Reshaping a nanobody against a Bacteroidota carbohydrate-binding protein

The target, a carbohydrate-binding protein from Bacteroidota, or possibly one domain of it: MSGVQTENCSEGGLNVGWIDAGDWMAYNSINFPASGTYRIEYRVASISGATLSSDLNSGSIQLGQVTIPATGGWQNWTTVSQTVTINAGTYNFGIYAVTGGWNINWFKIYQ

The starting nanobody: EVQLVESGGGLVQPGGSLRLSCAASGYAISLLSTGWYRQAPGKGREFVAAIFISGSTLYADSVKGRFTISRDNSKNTVYLQMNSLRAEDTAVYYCAAGSYGEGYRSYWGQGTQVTVSS

Backbone model:
């Protein structure tokens, strides 16, 4: 295990409901202690499915899109994830609602 | 309060081009991430393109290579250049903008109609 910080951004407990298309959530000063591969998990729910896109520093580094499956209910939580390569540093982490119609409970970043 | 007004829609033949404008007031567009969305009759709202505060862009696969989003901070306006238009591009086009940091909610315009038909 290369990093001593496995609990980035306090798991980013967003607890945000009724996310609409175009909403953009930001978390400042997220430290990635080592360059390498990270897994980002999102605990989400969506009746009809949705798409998010994550980024660093207000879009300067795009981390990619993640599909949220139709879970059939606003509190039918599932975990979706992406694997990304990030250079060590401190960044602002953004979650952009490419489409709306979902809730997020938390996100967590693992190395 | 942020207000967004779309313009530039119209009737165009397949293969044609249109440029949509999203003029903002009440907030500097340079401090917003701005996106274009479209809705065809009887369908849900679909993502088209976004330009982030940094200037980085994101496109739906269905429009990549045909549409270009851009921003002119001096005119407080975001544009969508639509080339090689197809019948499936027919929709009401909306712009939406969101600020970074304080509040995450997006602001929406009223929409402009684009109709692609022979």
């Amino acid at each position: 295990m290369s990093g001593v910080q496995t609990e980035n951004c306090s798991e980013g407990g967003l607890n945000v409901g009724w996310i609409d298309a175009g909403d953009w959530m930001a978390y400042n000063s997220i430290n990635f202690p080592a360059s390498g591969t990270y897994r980002i998990e999102y605990r989400v729910a969506s009746i009809s499915g949705a798409t998010l896109s994550s980024d660093l520093n207000s879009g300067s580094i795009q981390l990619g899109q993640v599909t949220i499956p139709a879970t059939g209910g606003w509190q039918n939580w599932t975990t979706v994830s992406q694997t990304v390569t990030i250079n060590a540093g401190t960044y602002n982490f953004g979650i952009y609602a490419v489409t709306g119609g979902w809730n997020i409970n938390w996100f967590k970043i693992y190395q | 309060e942020v207000q967004l007004v779309e313009s530039g829609g119209g009737l165009v033949q397949p293969g044609g081009s249109l440029r949509l404008s999203c003029a903002a007031s009440g907030y500097a567009i340079s401090l917003l991430s701005t996106g274009w969305y479209r809705q065809a009759p009887g369908k849900g709202r679909e993502f088209v393109a976004a330009i982030f505060i940094s200037g980085s862009t994101l496109y739906a696969d269905s429009v990549k290579g045909r549409f270009t989003i851009s921003r002119d901070n001096s005119k407080n306006t975001v544009y969508l250049q639509m080339n090689s238009l197809r019948a499936e591009d027919t929709a009401v086009y909306y712009c939406a903008a969101g600020s970074y940091g304080e509040g995450y909610r997006s602001y929406w315009g009223q929409g402009t109609q684009v109709t692609v038909s022979s």

The site runs across target strands carrying W24, D55, Q62 and Y96, and neighboring loops carrying D20, S58 and G59. The nanobody's CDR2 loop sits by target residues 58 to 62, CDR3 lies along 20 to 28, and framework Y37 reaches target G22 and Y96. Numbering is sequential along each chain, not by an antibody scheme. All structures and binding effects here are computed, and none has been tested in an assay.

What does L58Q do? Binder L58, in CDR2, only grazes target S53, Q62, Q65 and V98. Result: a large predicted loss, with no reliable placement on the target. Such light contacts do not explain the drop.

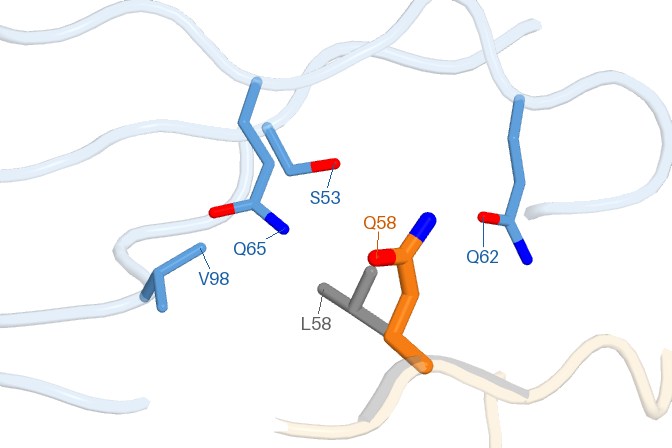
L58Q near target S53, Q62, Q65 and V98, with the old side chain gray, the new one orange and target residues blue. These views use one predicted model apiece and draw its polar contacts as dashes; the text goes by what most predictions agree on, which may be fewer bonds.

How about A50E? Binder A50, also in CDR2, rests against target Y96. Result: the swap is expected to reduce affinity sharply, and the model finds no convincing complex. A long, charged side chain probably fits poorly where a methyl group meets an aromatic ring.

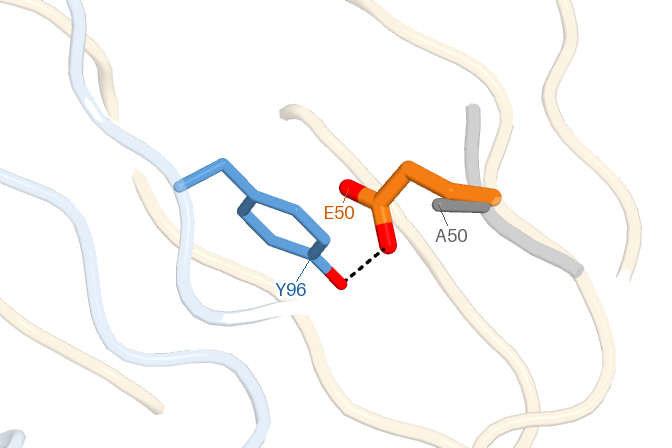
A50E beside target Y96.

What happens with F52V+Y100F? Binder F52 lies against target G59 and Y96, while Y100 touches target W24 and A26 and hydrogen-bonds to N28 and N92. Result: it scores far below the start, its position uncertain. Losing either the ring at 52 or the hydroxyl at 100 could be responsible.

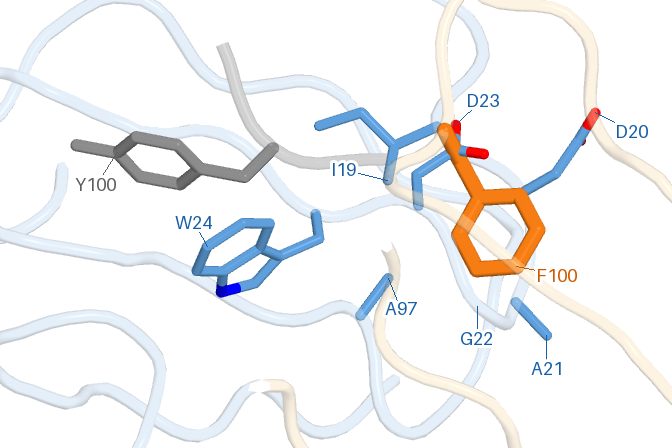
Y100F, shown with target residues I19 through W24 and A97.

And L58T+G98L? Binder L58 skims the patch around target Q65, and binder G98, in CDR3, is just within reach of target G22. Result: a steep predicted loss, without a dependable binding mode. Leucine may crowd position 98, but the swaps cannot be judged separately.

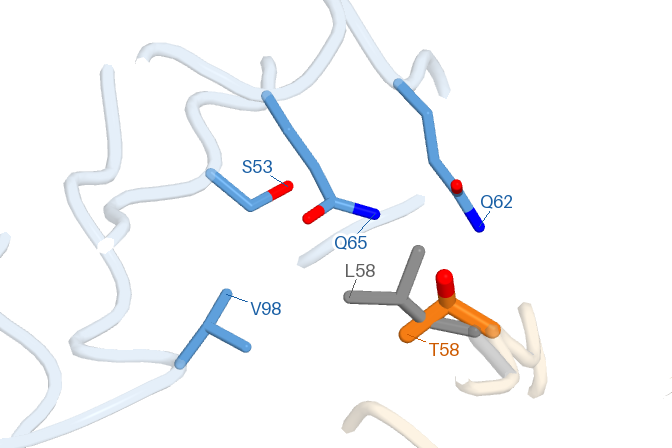
L58T with target S53, Q62, Q65 and V98.

How does F52M+Y104N fare? Binder F52 meets target G59 and Y96; Y104 contacts target V16, D23 and M25 and forms a backbone hydrogen bond with W24. Result: the pair is predicted to impair binding severely, and no clear docking emerges. Both swaps remove an aromatic ring, which may cost contact surface.

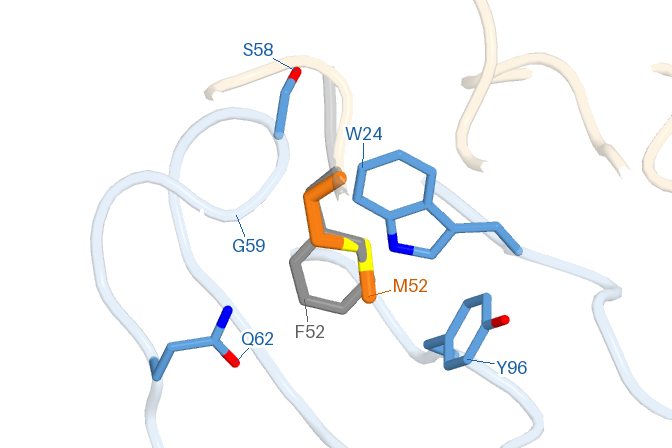
F52M among target W24, S58, G59, Q62 and Y96.

What about F52W, which changes the binder ring lying against target G59 and Y96? Result: a predicted gain, and this becomes the running best. W52 keeps those partners, adds target D55, S58 and Q62, and hydrogen-bonds to D55. Nearby, binder S56 now touches target Q62 and binder L58 touches Q65, though binder T57 loses its bond to Q62. Tryptophan likely suits this partly polar patch because it offers both a broad face and an NH donor.

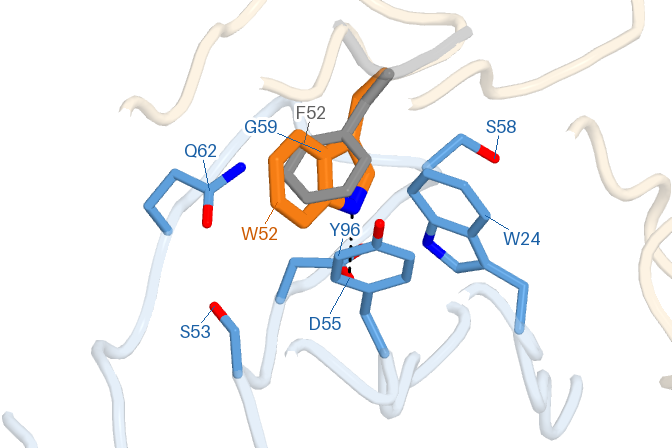
F52W with target D55, S58, G59, Q62 and Y96.

With W52 in place, what does Y104F do? Binder Y104 now leans on target M25 and keeps its backbone bond to W24. Result: it scores below the running best. F104 retains both and adds target V16, but binder R105 loses its salt bridge to target D20, and binder S56 its contact with Q62. The hydroxyl has no evident bond of its own, so it may help indirectly by positioning the loop.

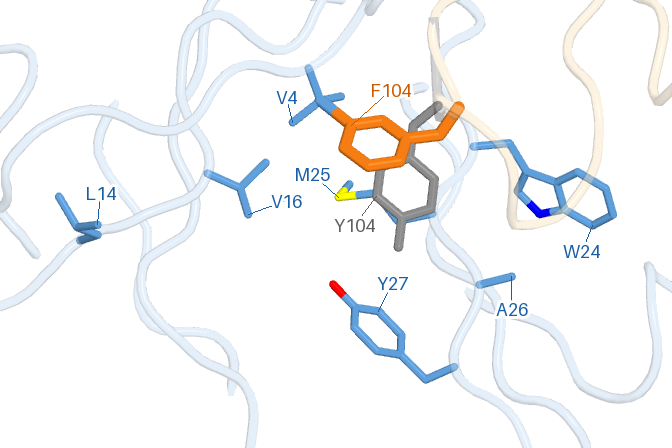
Y104F near target V16, W24, M25, A26 and Y27.

What comes of G98W? In the running best, binder G98 brushes target W24. Result: the swap is expected to reduce affinity greatly, leaving no trustworthy complex. There is probably too little room here for so large a ring.

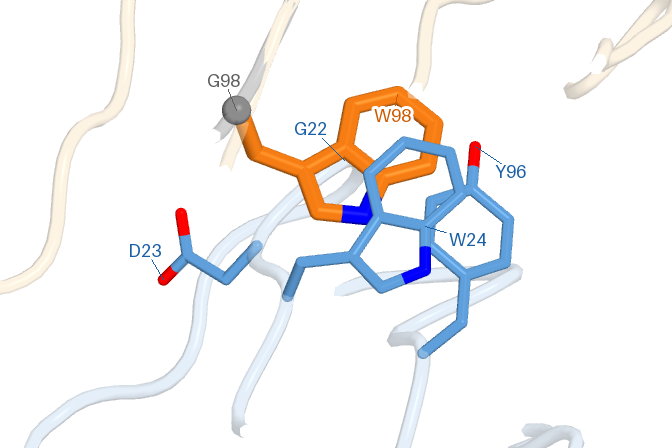
G98W beside target G22, D23, W24 and Y96.

How does W52T+Y104V compare? Binder W52 spans target D55, S58, G59, Q62 and Y96, and Y104 lies along target W24 and M25. Result: a large predicted loss, with the nanobody's placement unresolved. Short, branched side chains probably cannot cover what the rings did, though either swap might dominate.

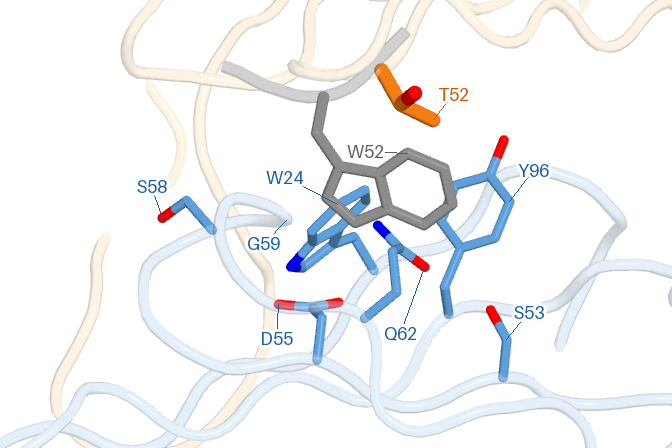
W52T with target D55, S58, G59, Q62 and Y96.

What does S33L bring? Binder S33, in CDR1, touches target W24. Result: it scores far above the running best and takes its place. L33 reaches both target W24 and Y96, and binder S56 gains a hydrogen bond to target Q62. Leucine plausibly fills the space by the two aromatic rings with nonpolar surface that serine lacks.

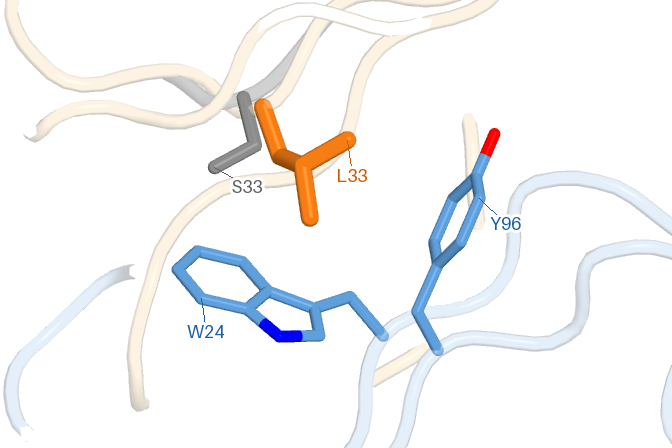
S33L with target W24 and Y96.

Building on W52 and L33, what about S56R+S99L? Binder S56 hydrogen-bonds to target Q62 and the G59 backbone, while S99 has only glancing contact with target W24. Result: binding is predicted to suffer heavily, and the model cannot settle on an arrangement. Arginine may be too long to preserve serine's close bonds, but leucine could also contribute.

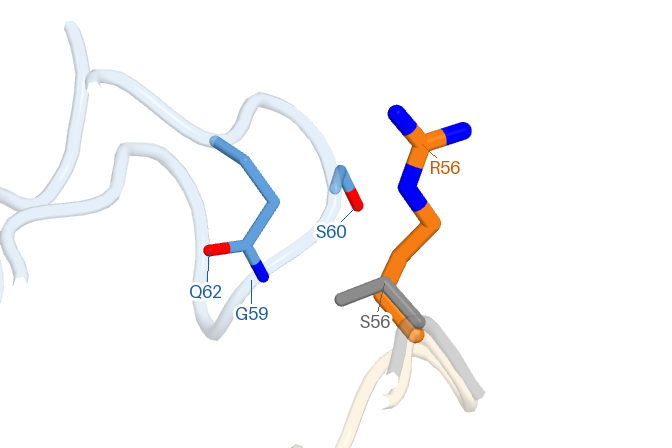
S56R near target G59, S60 and Q62.

Where does W52Q+S106G land? Binder W52 bonds to target D55 and now also touches W24; binder S106, in CDR3, hydrogen-bonds to target D23 and the A21 backbone. Result: far below the running best, with no credible docking. The pair gives up a broad ring and a bonding hydroxyl, and either might matter.

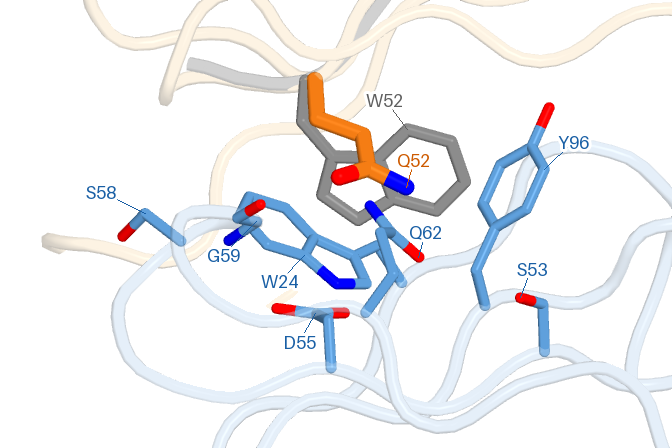
W52Q among target W24, D55, S58, G59, Q62 and Y96.

What does Y104F do alongside L33? Here binder Y104 contacts target V16, D23 and M25, with its backbone bonded to W24. Result: the swap is expected to reduce affinity. F104 adds target I19, I95 and W102, and binder Y100 gains a bond to target N92. However, the W24 backbone bond disappears, as do binder R105's bond to target W18 and salt bridge to D23. The extra nonpolar contact seems not to repay the disturbed polar network.

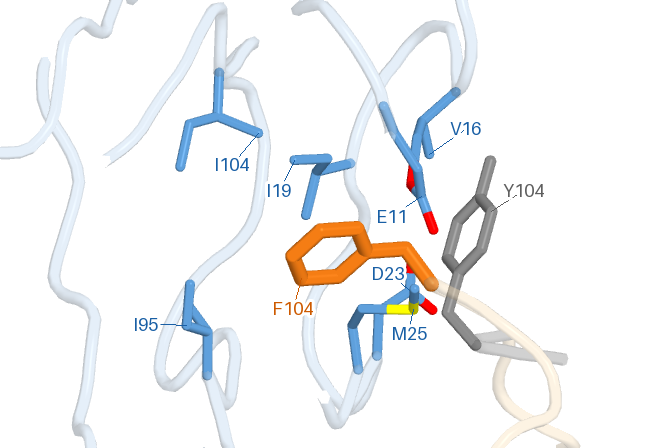
Y104F with target V16, I19, D23, M25 and I95.

How about G35V+S106Q? Binder G35, in CDR1, sits at the edge of target Y96, and S106 nestles against target A21, G22 and D23. Result: a major predicted loss, with the binding mode in doubt. Both swaps add bulk, so crowding at either position is plausible.

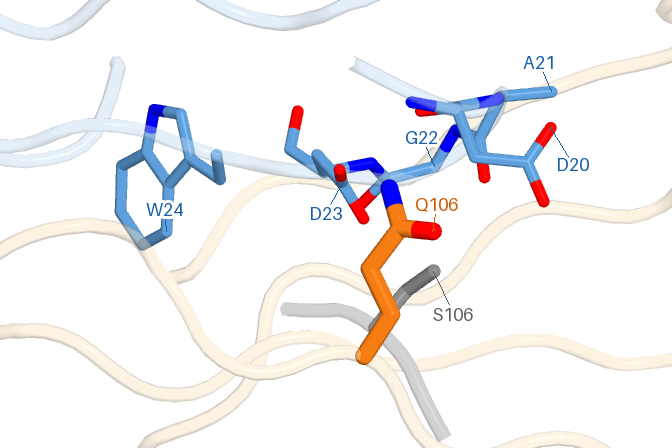
S106Q beside target residues D20 through W24.

What happens with G98S+S99K? Both binder residues lightly touch target W24. Result: the pair is expected to enhance affinity and becomes the running best. S98 rests against target W24 and hydrogen-bonds to the G22 backbone, and binder Y100 gains a bond to target N92. K99 still only skims W24. The contacts suggest a small donor is useful at 98, but neither swap was tried alone.

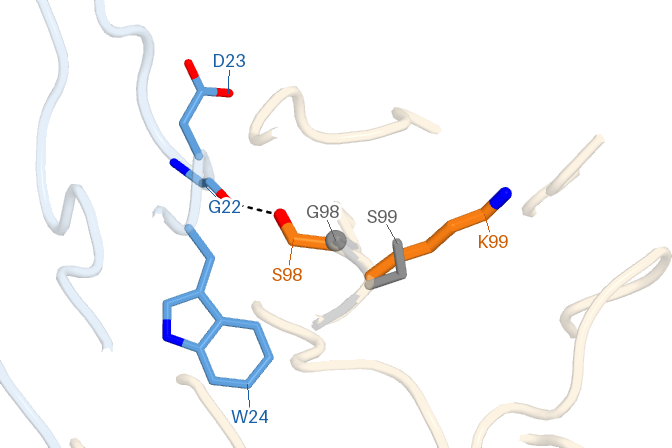
G98S+S99K with target G22, D23 and W24.

And S98T+S106D? Binder S98 engages target G22 and W24, while S106 bonds to target A21 and D23. Result: it is predicted to impair binding substantially. T98 keeps serine's contacts. D106 bonds to the target D23 backbone but loses A21 and brings its negative charge close to D23's, while binder Y104 loses its backbone bond to target W24. Repulsion is a likely cause, though threonine's share is unknown.

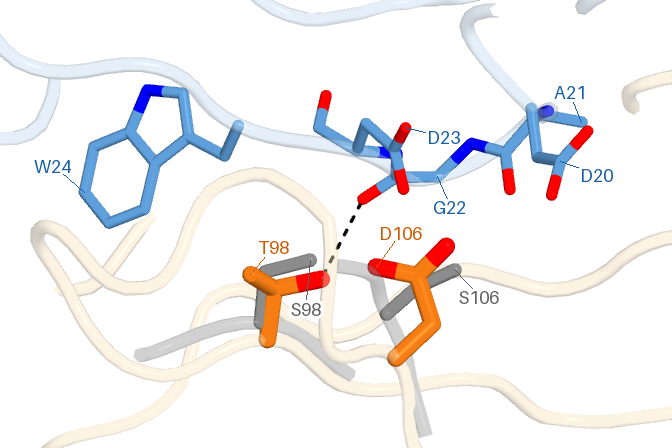
S98T+S106D near target residues D20 through W24.

The best design overall carries S33L+F52W+G98S+S99K. It scores far above the start, and its interface is modelled with confidence.

Its sequence: EVQLVESGGGLVQPGGSLRLSCAASGYAISLLLTGWYRQAPGKGREFVAAIWISGSTLYADSVKGRFTISRDNSKNTVYLQMNSLRAEDTAVYYCAASKYGEGYRSYWGQGTQVTVSS

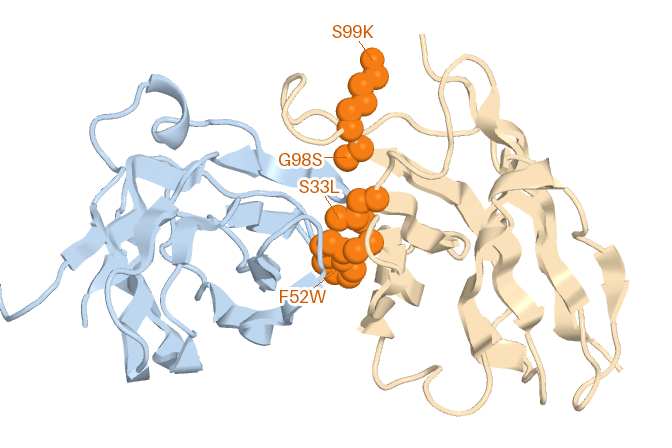
The final complex, with the target pale blue, the binder pale orange and the changed side chains as orange spheres.

So what does this target want? The predictions favor covering target W24 and Y96 with leucine at binder position 33 and tryptophan at 52, which also bonds to target D55. They favor a small residue at binder 50, leucine at 58, and tyrosine over phenylalanine at 104. Serine at 98 with lysine at 99 is favored as a pair.

Around that core, the modelled interface relies on polar contacts: binder S54 and S56 with target residues 58 to 62, Y100 with target N28 and N92, R105 with target D20 and D23, S106 with target A21 and D23, and framework Y37 with target G22 and Y96. These look worth preserving, although none was swapped alone.

The predictions argue against glutamate at binder 50, glutamine at 58 and a bulky ring at 98. On the weaker evidence of paired swaps, they also discourage removing the rings at 52 and 104, or placing an acid at 106 beside target D23.